Designing a minibinder against carbon monoxide dehydrogenase

The surface in question, on carbon monoxide dehydrogenase from Bacillaceae, is a patch where loops, strands and a helical stretch meet, mixing hydrophobic side chains with serines and lysines. The binder is a helical protein of 94 residues. All structures and outcomes here come from computation, not measurement.

Target sequence: MPSDLYQVEVKLPIHEVWNFVRVIDNWAPLVPGYINHETLNDHESIWRFKTDMGFIKKKVELKVIITNWDEPSKVTFELEGISEKISGDGYFLGEVVDSKTTLMNGYLNLSSESKLSKMINAKLKKNVSEMTEELTKAVAENLVQLTNTR

Starting binder: SPSEEEAFRRIERLINRLKRLQRRAARNGRRAALKALEEDPEFRDVMDALVDELDDEEDVDDALILLAGDVDPEEAEMFKRALRRRFRRRRAAR

Computed backbone of the complex, before any changes:
């Protein structure tokens, strides 16, 4: 469970972190394998990714459903595969370290319900952990760059 | 469920048998492995048994993901063609 969570500190107040994160277009292209997304309404979107599962590269469509929007700290969501038997959930959580520093938490969980789910879920969990780390680091780096140009 | 667990175990055993067959065929080099596998009646039988356990194209893709992690690109392509062709023939016959 904790292995699906990645943490990084940024030298920014939580409201500045929130202002970046709450606008999906600021970070969506930072998602590993990102192709595009479509906003359906204020809670739902369709996201398309290209995954790298060894020698098999696969395009996946996921519906993302925001389930809670707790400004300035937490966004929670659920994931549903459009054509795939994949489901999951995740969150962003900002935690105040001090007035100038926020601890960013990124969590993502995906699972497959296919016949081979036990073997696929183990491989999927590793890829998800790598995606969570890469995305959270990239968001933190972009936030720091924005403050350095101000 | 118990019946889903039994099916999973059968699929797992079949995948592991395919991996063992590939490793055995590759002992004398990867070029020889492709020909040896194509001519091996056990490889054909195991591929046919695996196809019988798969219900849809997602299952086929998942099986290929598990197989391809242990083989080189040419072997992965051969597995992809062999499994998809057999699966589609089996579905058309049903």
């Amino acid at each position: 469970m904790p292995s699906d969570l990645y943490q990084v500190e940024v030298k920014l107040p939580i409201h500045e972190v929130w202002n970046f994160v709450r606008v999906i277009d600021n970070w969506a292209p930072l998602v590993p394998g990102y192709i595009n997304h479509e906003t359906l309404n204020d809670h739902e979107s369709i996201w398309r990714f290209k995954t790298d599962m060894g020698f098999i590269k696969k395009k996946v469509e996921l519906k993302v459903i925001i389930t809670n929007w707790d400004e300035p700290s937490k966004v929670t969501f659920e994931l549903e595969g459009i054509s795939e038997k994949i489901s999951g959930d995740g969150y962003f959580l900002g935690e105040v370290v001090d007035s100038k520093t926020t601890l960013m938490n990124g969590y993502l969980n995906l699972s497959s319900e296919s016949k081979l789910s036990k073997m696929i879920n183990a491989k999927l969990k590793k890829n998800v952990s790598e995606m969570t780390e890469e995305l959270t680091k990239a968001v933190a780096e972009n936030l720091v760059q924005l403050t350095n140009t101000r | 469920s118990p019946s889903e667990e039994e099916a999973f175990r059968r699929i797992e055993r079949l995948i592991n048998r395919l991996k063992r067959l590939q490793r055995r065929a590759a002992r004398n080099g990867r070029r020889a492995a492709l020909k040896a596998l194509e001519e091996d009646p056990e490889f054909r039988d195991v591929m046919d048994a695996l196809v019988d356990e798969l219900d849809d194209e997602e299952d086929v893709d998942d099986a290929l993901i598990l197989l391809a992690g242990d083989v080189d690109p040419e072997e992965a392509e051969m597995f992809k063609r062999a499994l998809r062709r057999r699966f589609r023939r089996r579905r058309a016959a049903r």

Each mutant is built on the best design so far, the incumbent, and compared with it. Mutations are always in the binder.

The first mutant combines Glu58Gln, Asp59Glu and Asp62Glu in helix 4. The original residues have no assignable contacts, since the starting design cannot be placed reliably. Predicted affinity rises, and this becomes the incumbent. Gln58 hydrogen-bonds to the target's Ser112 and Lys85 backbone, Glu59 to its Lys115 backbone, and Glu62 to its Ser112 and Ser114. Longer acids and a neutral amide near the target's Glu84 plausibly suit this polar patch, though their contributions cannot be separated.

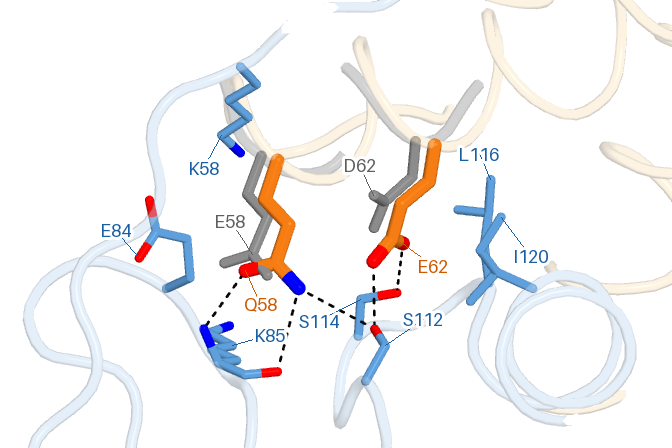
Glu58Gln and Asp62Glu near the target's Lys85, Ser112 and Ser114, with old side chains gray, new ones orange and target residues blue. Only one of the repeated predictions is pictured each time, with dashes for its possible hydrogen bonds; some don't hold up in repeat predictions, and the text doesn't count them.

Next come Glu12Gln, Ala76Gln and Met78Val. Glu12 rests against the target's Met119 and Ala76 against its Phe55, while Met78 has no lasting contact. The combination is predicted to be neutral and is not kept. Both glutamines retain those partners, suggesting that position 12 does not need its charge.

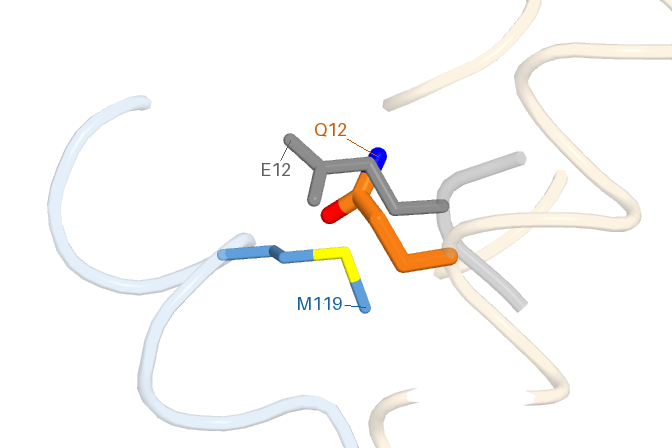
Glu12Gln beside the target's Met119.

Ile11Leu, Ala76Leu and Arg84Met alter residues that meet, respectively, the target's Lys115 and Leu116, its Phe55 and, faintly, its Ile56. Computed binding holds level, and the incumbent stays. The leucines keep their predecessors' contacts, Met84 makes none that persist, and Glu59 and Lys80 lose some packing. Position 76 seems tolerant of varied side chains.

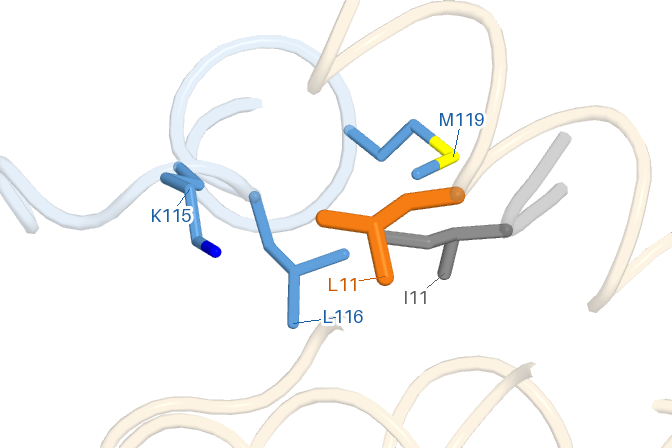
Ile11Leu with the target's Lys115, Leu116 and Met119.

Another mutant carries Ile11Phe, Glu59Met and Glu77Gln. Ile11 and Glu59 both lie against the target's Lys115 and Leu116, with Glu59 also bonding to the backbone there; Glu77 has no stable partner. Predicted affinity falls sharply, and no reliable complex emerges. Methionine cannot replace the carboxylate's hydrogen bonding, and a ring may crowd position 11.

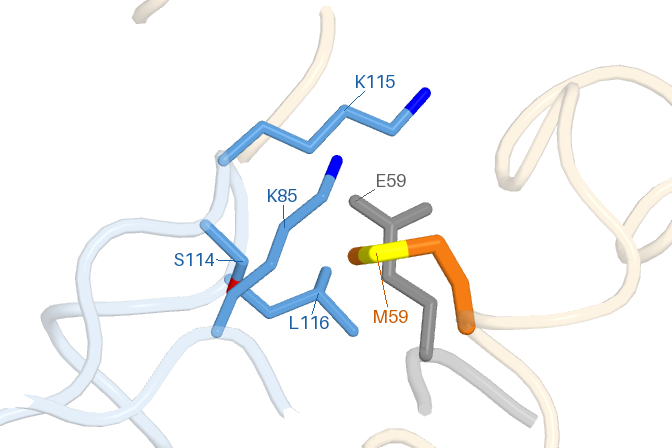
Glu59Met near the target's Lys85, Ser114, Lys115 and Leu116.

Phe8Leu, Leu54Phe and Arg84Ser follow. Phe8 leans on the target's Lys118 and Met119, while Leu54 grazes its Leu116 and Arg84 its Ile56. These mutations are expected to hurt badly, leaving the binder's placement uncertain. The old contacts do not single out a cause.

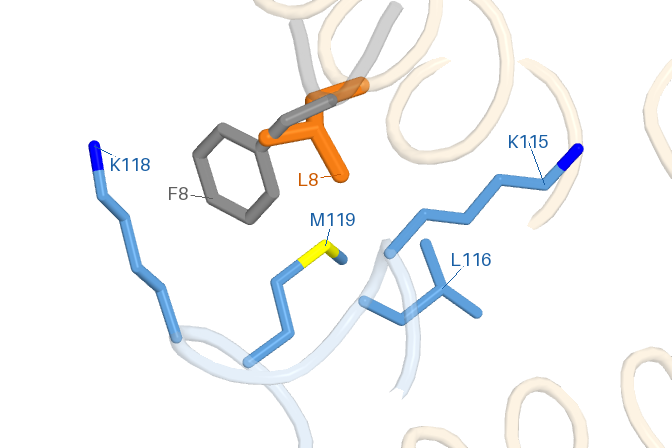
Phe8Leu near the target's Lys118 and Met119.

In Glu5Asp, Gln58Met and Leu66Ala, the outgoing residues supply a salt bridge to the target's Lys118, hydrogen bonds to its Lys85 and Ser112, and packing against its Met119 and Ile120. Computed binding goes far down, with no dependable docking. Probably methionine forfeits the amide's bonds and alanine leaves hydrophobic surface uncovered.

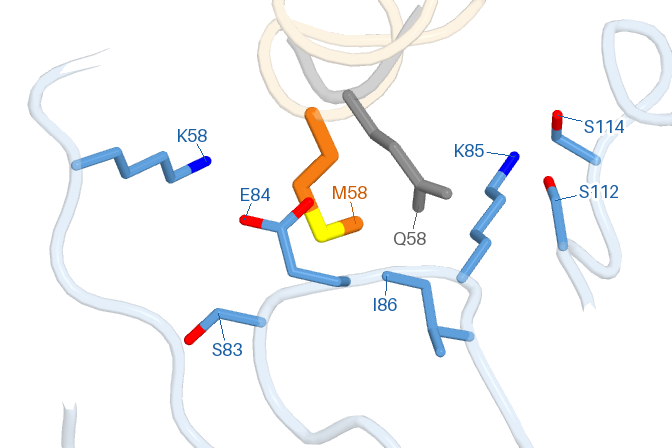
Gln58Met among the target's Glu84, Lys85 and Ser112.

Leu66Ala is also tried with Ile15Glu and Glu62Leu. Besides Leu66's hydrophobic contacts, this involves Ile15, which brushes the target's Met119, and Glu62, which bonds to its Ser112 and Ser114. The set is predicted to be strongly deleterious, and the binder finds no settled position. Leucine cannot hydrogen-bond to serine hydroxyls, and the other mutations likely weaken the cover over Met119.

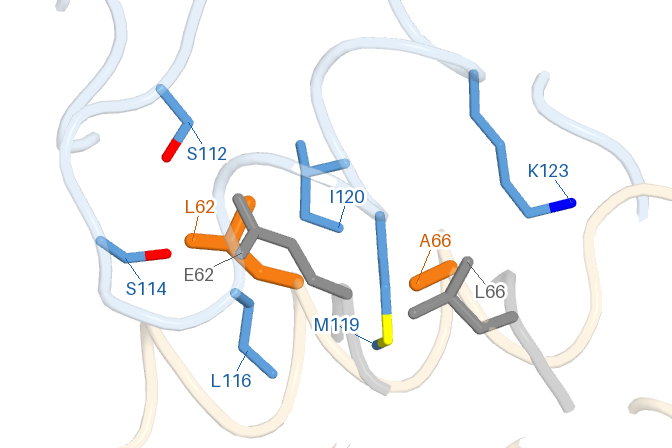
Glu62Leu and Leu66Ala facing the target's Ser112, Ser114, Met119 and Ile120.

Phe8Lys, Asn16Arg and Ala76Gln come next. Phe8 contacts the target's Lys118 and Met119, Ala76 touches its Phe55, and Asn16 has no regular partner. Predicted affinity rises greatly, and all three mutations enter the incumbent. Lys8 lies along the target's Lys115, Gln76 stays on Phe55, and Arg16 remains free. Binder Ile15 settles onto the target's Met119 and binder Asp70 pairs with its Lys123, while Glu5 loses its salt bridge. Replacing the ring may let helix 1 seat differently, but no mutant isolates that mutation.

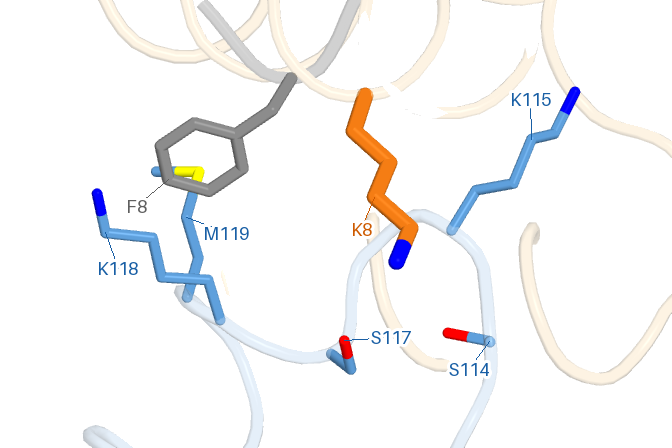
Phe8Lys near the target's Lys115, Lys118 and Met119.

Of the residues changed by Arg44Asn, Val51Ala and Ala68Val, only Ala68 consistently touches the target, at Phe55. Computed binding is essentially unchanged, so none is adopted. Val68 keeps that contact, and Asp70's salt bridge disappears, hinting that it is dispensable.

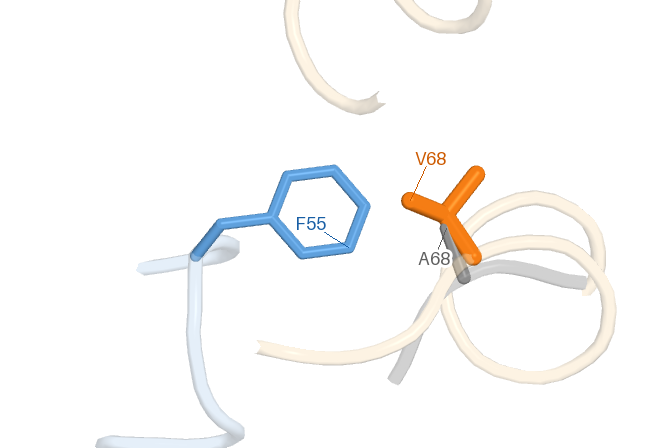
Ala68Val beside the target's Phe55.

Glu59Leu, Ala63Ile and Ala68Leu make helix 4 more hydrophobic. Glu59 bonds to the target's Lys115 backbone, Ala63 skims its Leu116, and Ala68 meets its Phe55. Predicted affinity falls steeply, and the model cannot place the binder with confidence. Losing the carboxylate is again a suspect, as is crowding where the alanines were.

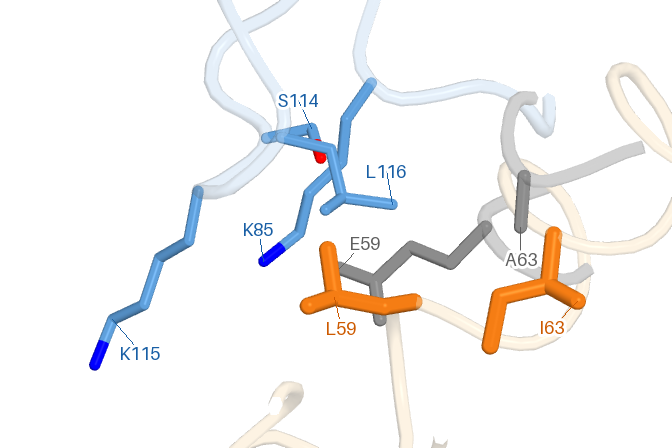
Glu59Leu and Ala63Ile near the target's Ser114, Lys115 and Leu116.

With Ala7Ser, Arg31Ala and Leu34Ile, the only existing contact at stake is Ala7's light touch on the target's Lys115. The mutations are expected to help, and all are carried forward. Ser7 hydrogen-bonds to that lysine, and binder Glu4 now rests against it too. The new hydroxyl is the simplest explanation, although the helix 2 mutations, still without steady contacts, could act through the fold.

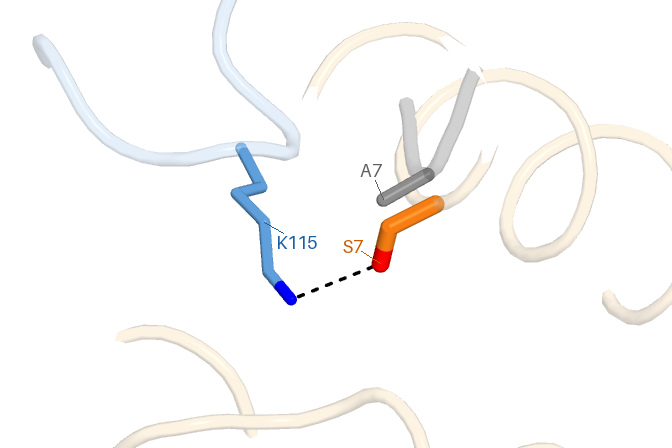
Ala7Ser beside the target's Lys115.

Consider Asp61Val, Glu62Tyr and Leu66Trp. Asp61 touches the target's Ile56 and pairs with its Lys58, Glu62 bonds to its Ser112 and Ser114, and Leu66 covers its Met119 and Ile120. Computed binding goes down markedly. Val61 loses the salt bridge, Tyr62 spreads more widely but loses the Ser114 bond, and Trp66 gives up Ile120. Binder Ile11 and Ile15 also shed contacts, so the rings may be displacing helix 1.

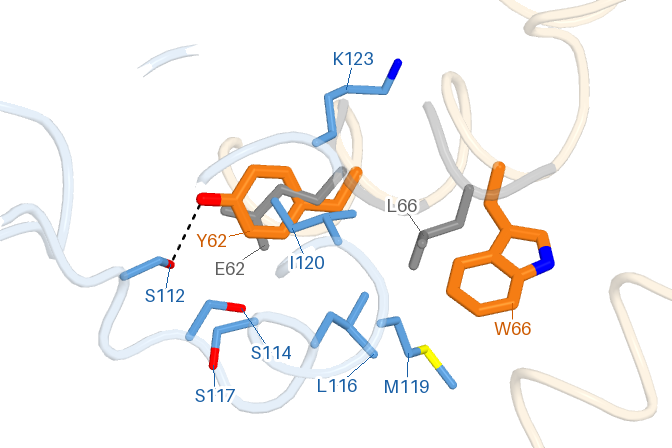
Glu62Tyr and Leu66Trp against the target's Ser112, Ser114, Met119 and Ile120.

Ile11Tyr, Asp55Trp and Ala68Val replace, in turn, packing against the target's Lys115 and Leu116, a salt bridge to its Lys115, and a contact with its Phe55. This mutant is predicted to be highly deleterious and yields no trustworthy complex. Val68 was tolerated earlier, so suspicion falls on the lost charge and the added rings.

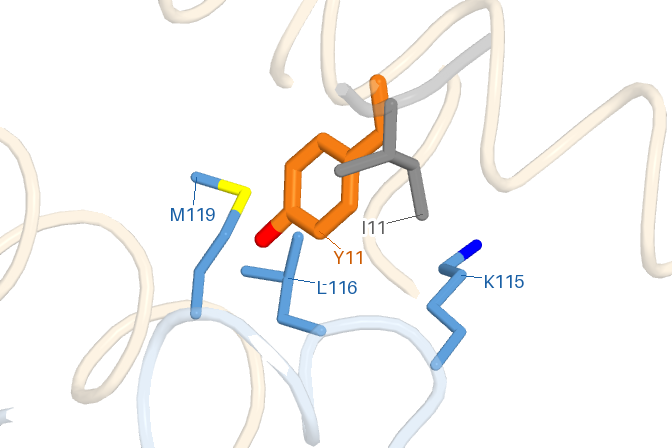
Ile11Tyr near the target's Lys115, Leu116 and Met119.

In Lys8Glu, Glu12Asn and Ile65Phe, the original Lys8 touches the target's Lys115, Glu12 its Met119, and Ile65 its Met53, Ile56, Ile120 and Lys123. Predicted affinity falls a long way. Glu8 bonds to the target backbone at Lys118 and Met119, Asn12 stays on Met119, and Phe65 trades the target's Ile56 for its Leu124. Binder Ile15 loses Met119, and binder Glu59 loses a salt bridge to the target's Lys85. The new bonds apparently cannot make up for a shifted fit.

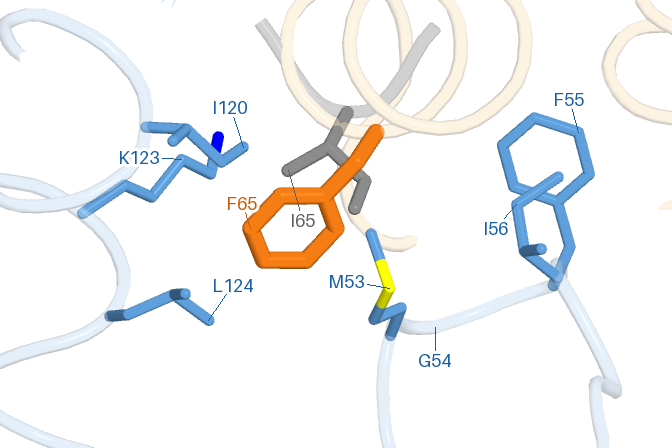
Ile65Phe among the target's Met53, Ile56, Ile120 and Leu124.

Glu59Arg, Leu64Phe and Lys80Glu change the acid paired with the target's Lys85, a leucine against its Phe55 and Ile56, and a lysine against its Phe55. They are expected to hurt severely, and no convincing arrangement is found. Arginine would bring positive charge between the target's Lys85 and Lys115, a likely source of repulsion.

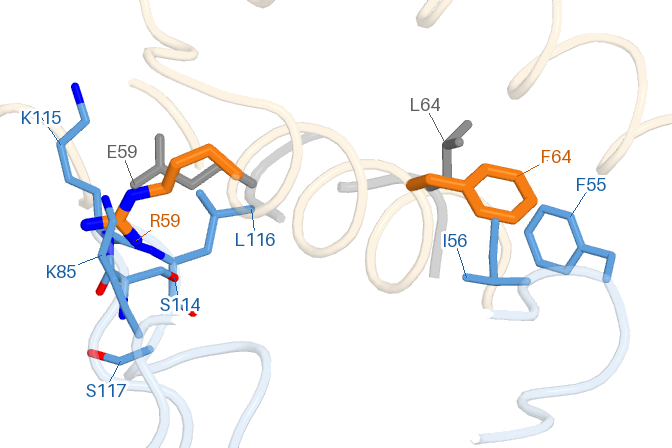
Glu59Arg and Leu64Phe, laid onto the earlier design's pose, near the target's Phe55, Ile56, Lys85 and Lys115.

Gln58Glu, Glu62Arg and Ala63Glu alter both residues that bond to the target's Ser112, plus the alanine grazing its Leu116. Computed binding goes down drastically, and the placement becomes unreliable. Glu58 restores the starting acid near the target's Glu84 and cannot donate hydrogen bonds as the amide does, while arginine may fit poorly by the serines.

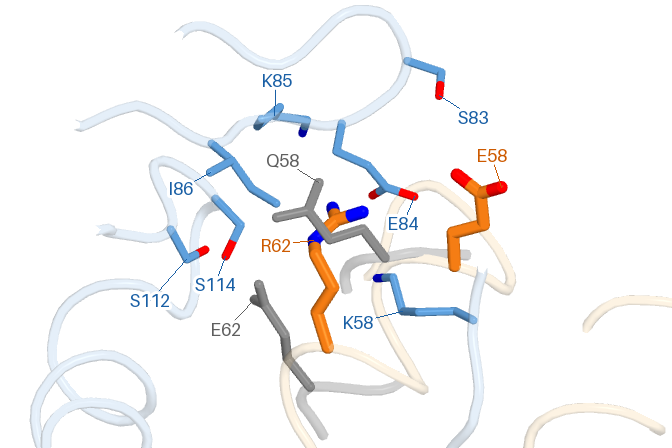
Glu62Arg and Gln58Glu, laid onto the earlier design's pose, near the target's Glu84, Lys85, Ser112 and Ser114.

The best design carries Ala7Ser, Phe8Lys, Asn16Arg, Arg31Ala, Leu34Ile, Glu58Gln, Asp59Glu, Asp62Glu and Ala76Gln. Its predicted affinity is far above the start's, and its interface is modelled with confidence.

Final binder: SPSEEESKRRIERLIRRLKRLQRRAARNGRAAAIKALEEDPEFRDVMDALVDELDDEQEVDEALILLAGDVDPEEQEMFKRALRRRFRRRRAAR

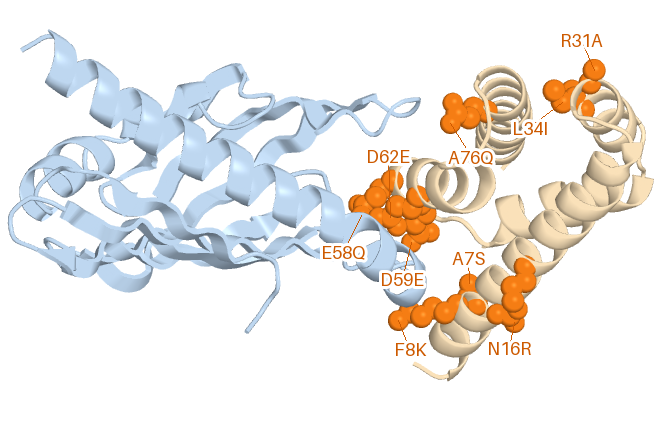
The whole final complex, with the target pale blue, the binder pale orange and side chains that differ from the start as orange spheres.

The predictions favor a binder whose helix 4 carries a polar core: glutamine at 58 and glutamates at 59 and 62, bonding to the target's Lys85, Ser112, Ser114 and Lys115. Aspartates at binder positions 55, 56 and 61 pair with the target's Lys115, Lys85 and Lys58. Aliphatic residues at binder positions 11, 15, 64, 65 and 66 cover the target's Leu116, Met119, Ile120 and the loop holding Met53, Phe55 and Ile56. In helix 1, serine at 7 and lysine at 8 suit the edge beside the target's Lys115, while binder position 76 accepts several side chains.

The predictions disfavor hydrophobic or positive replacements in the polar core, aromatic rings at the aliphatic positions, and alanine at 66. Because mutations were tested in groups, each of these preferences remains an inference.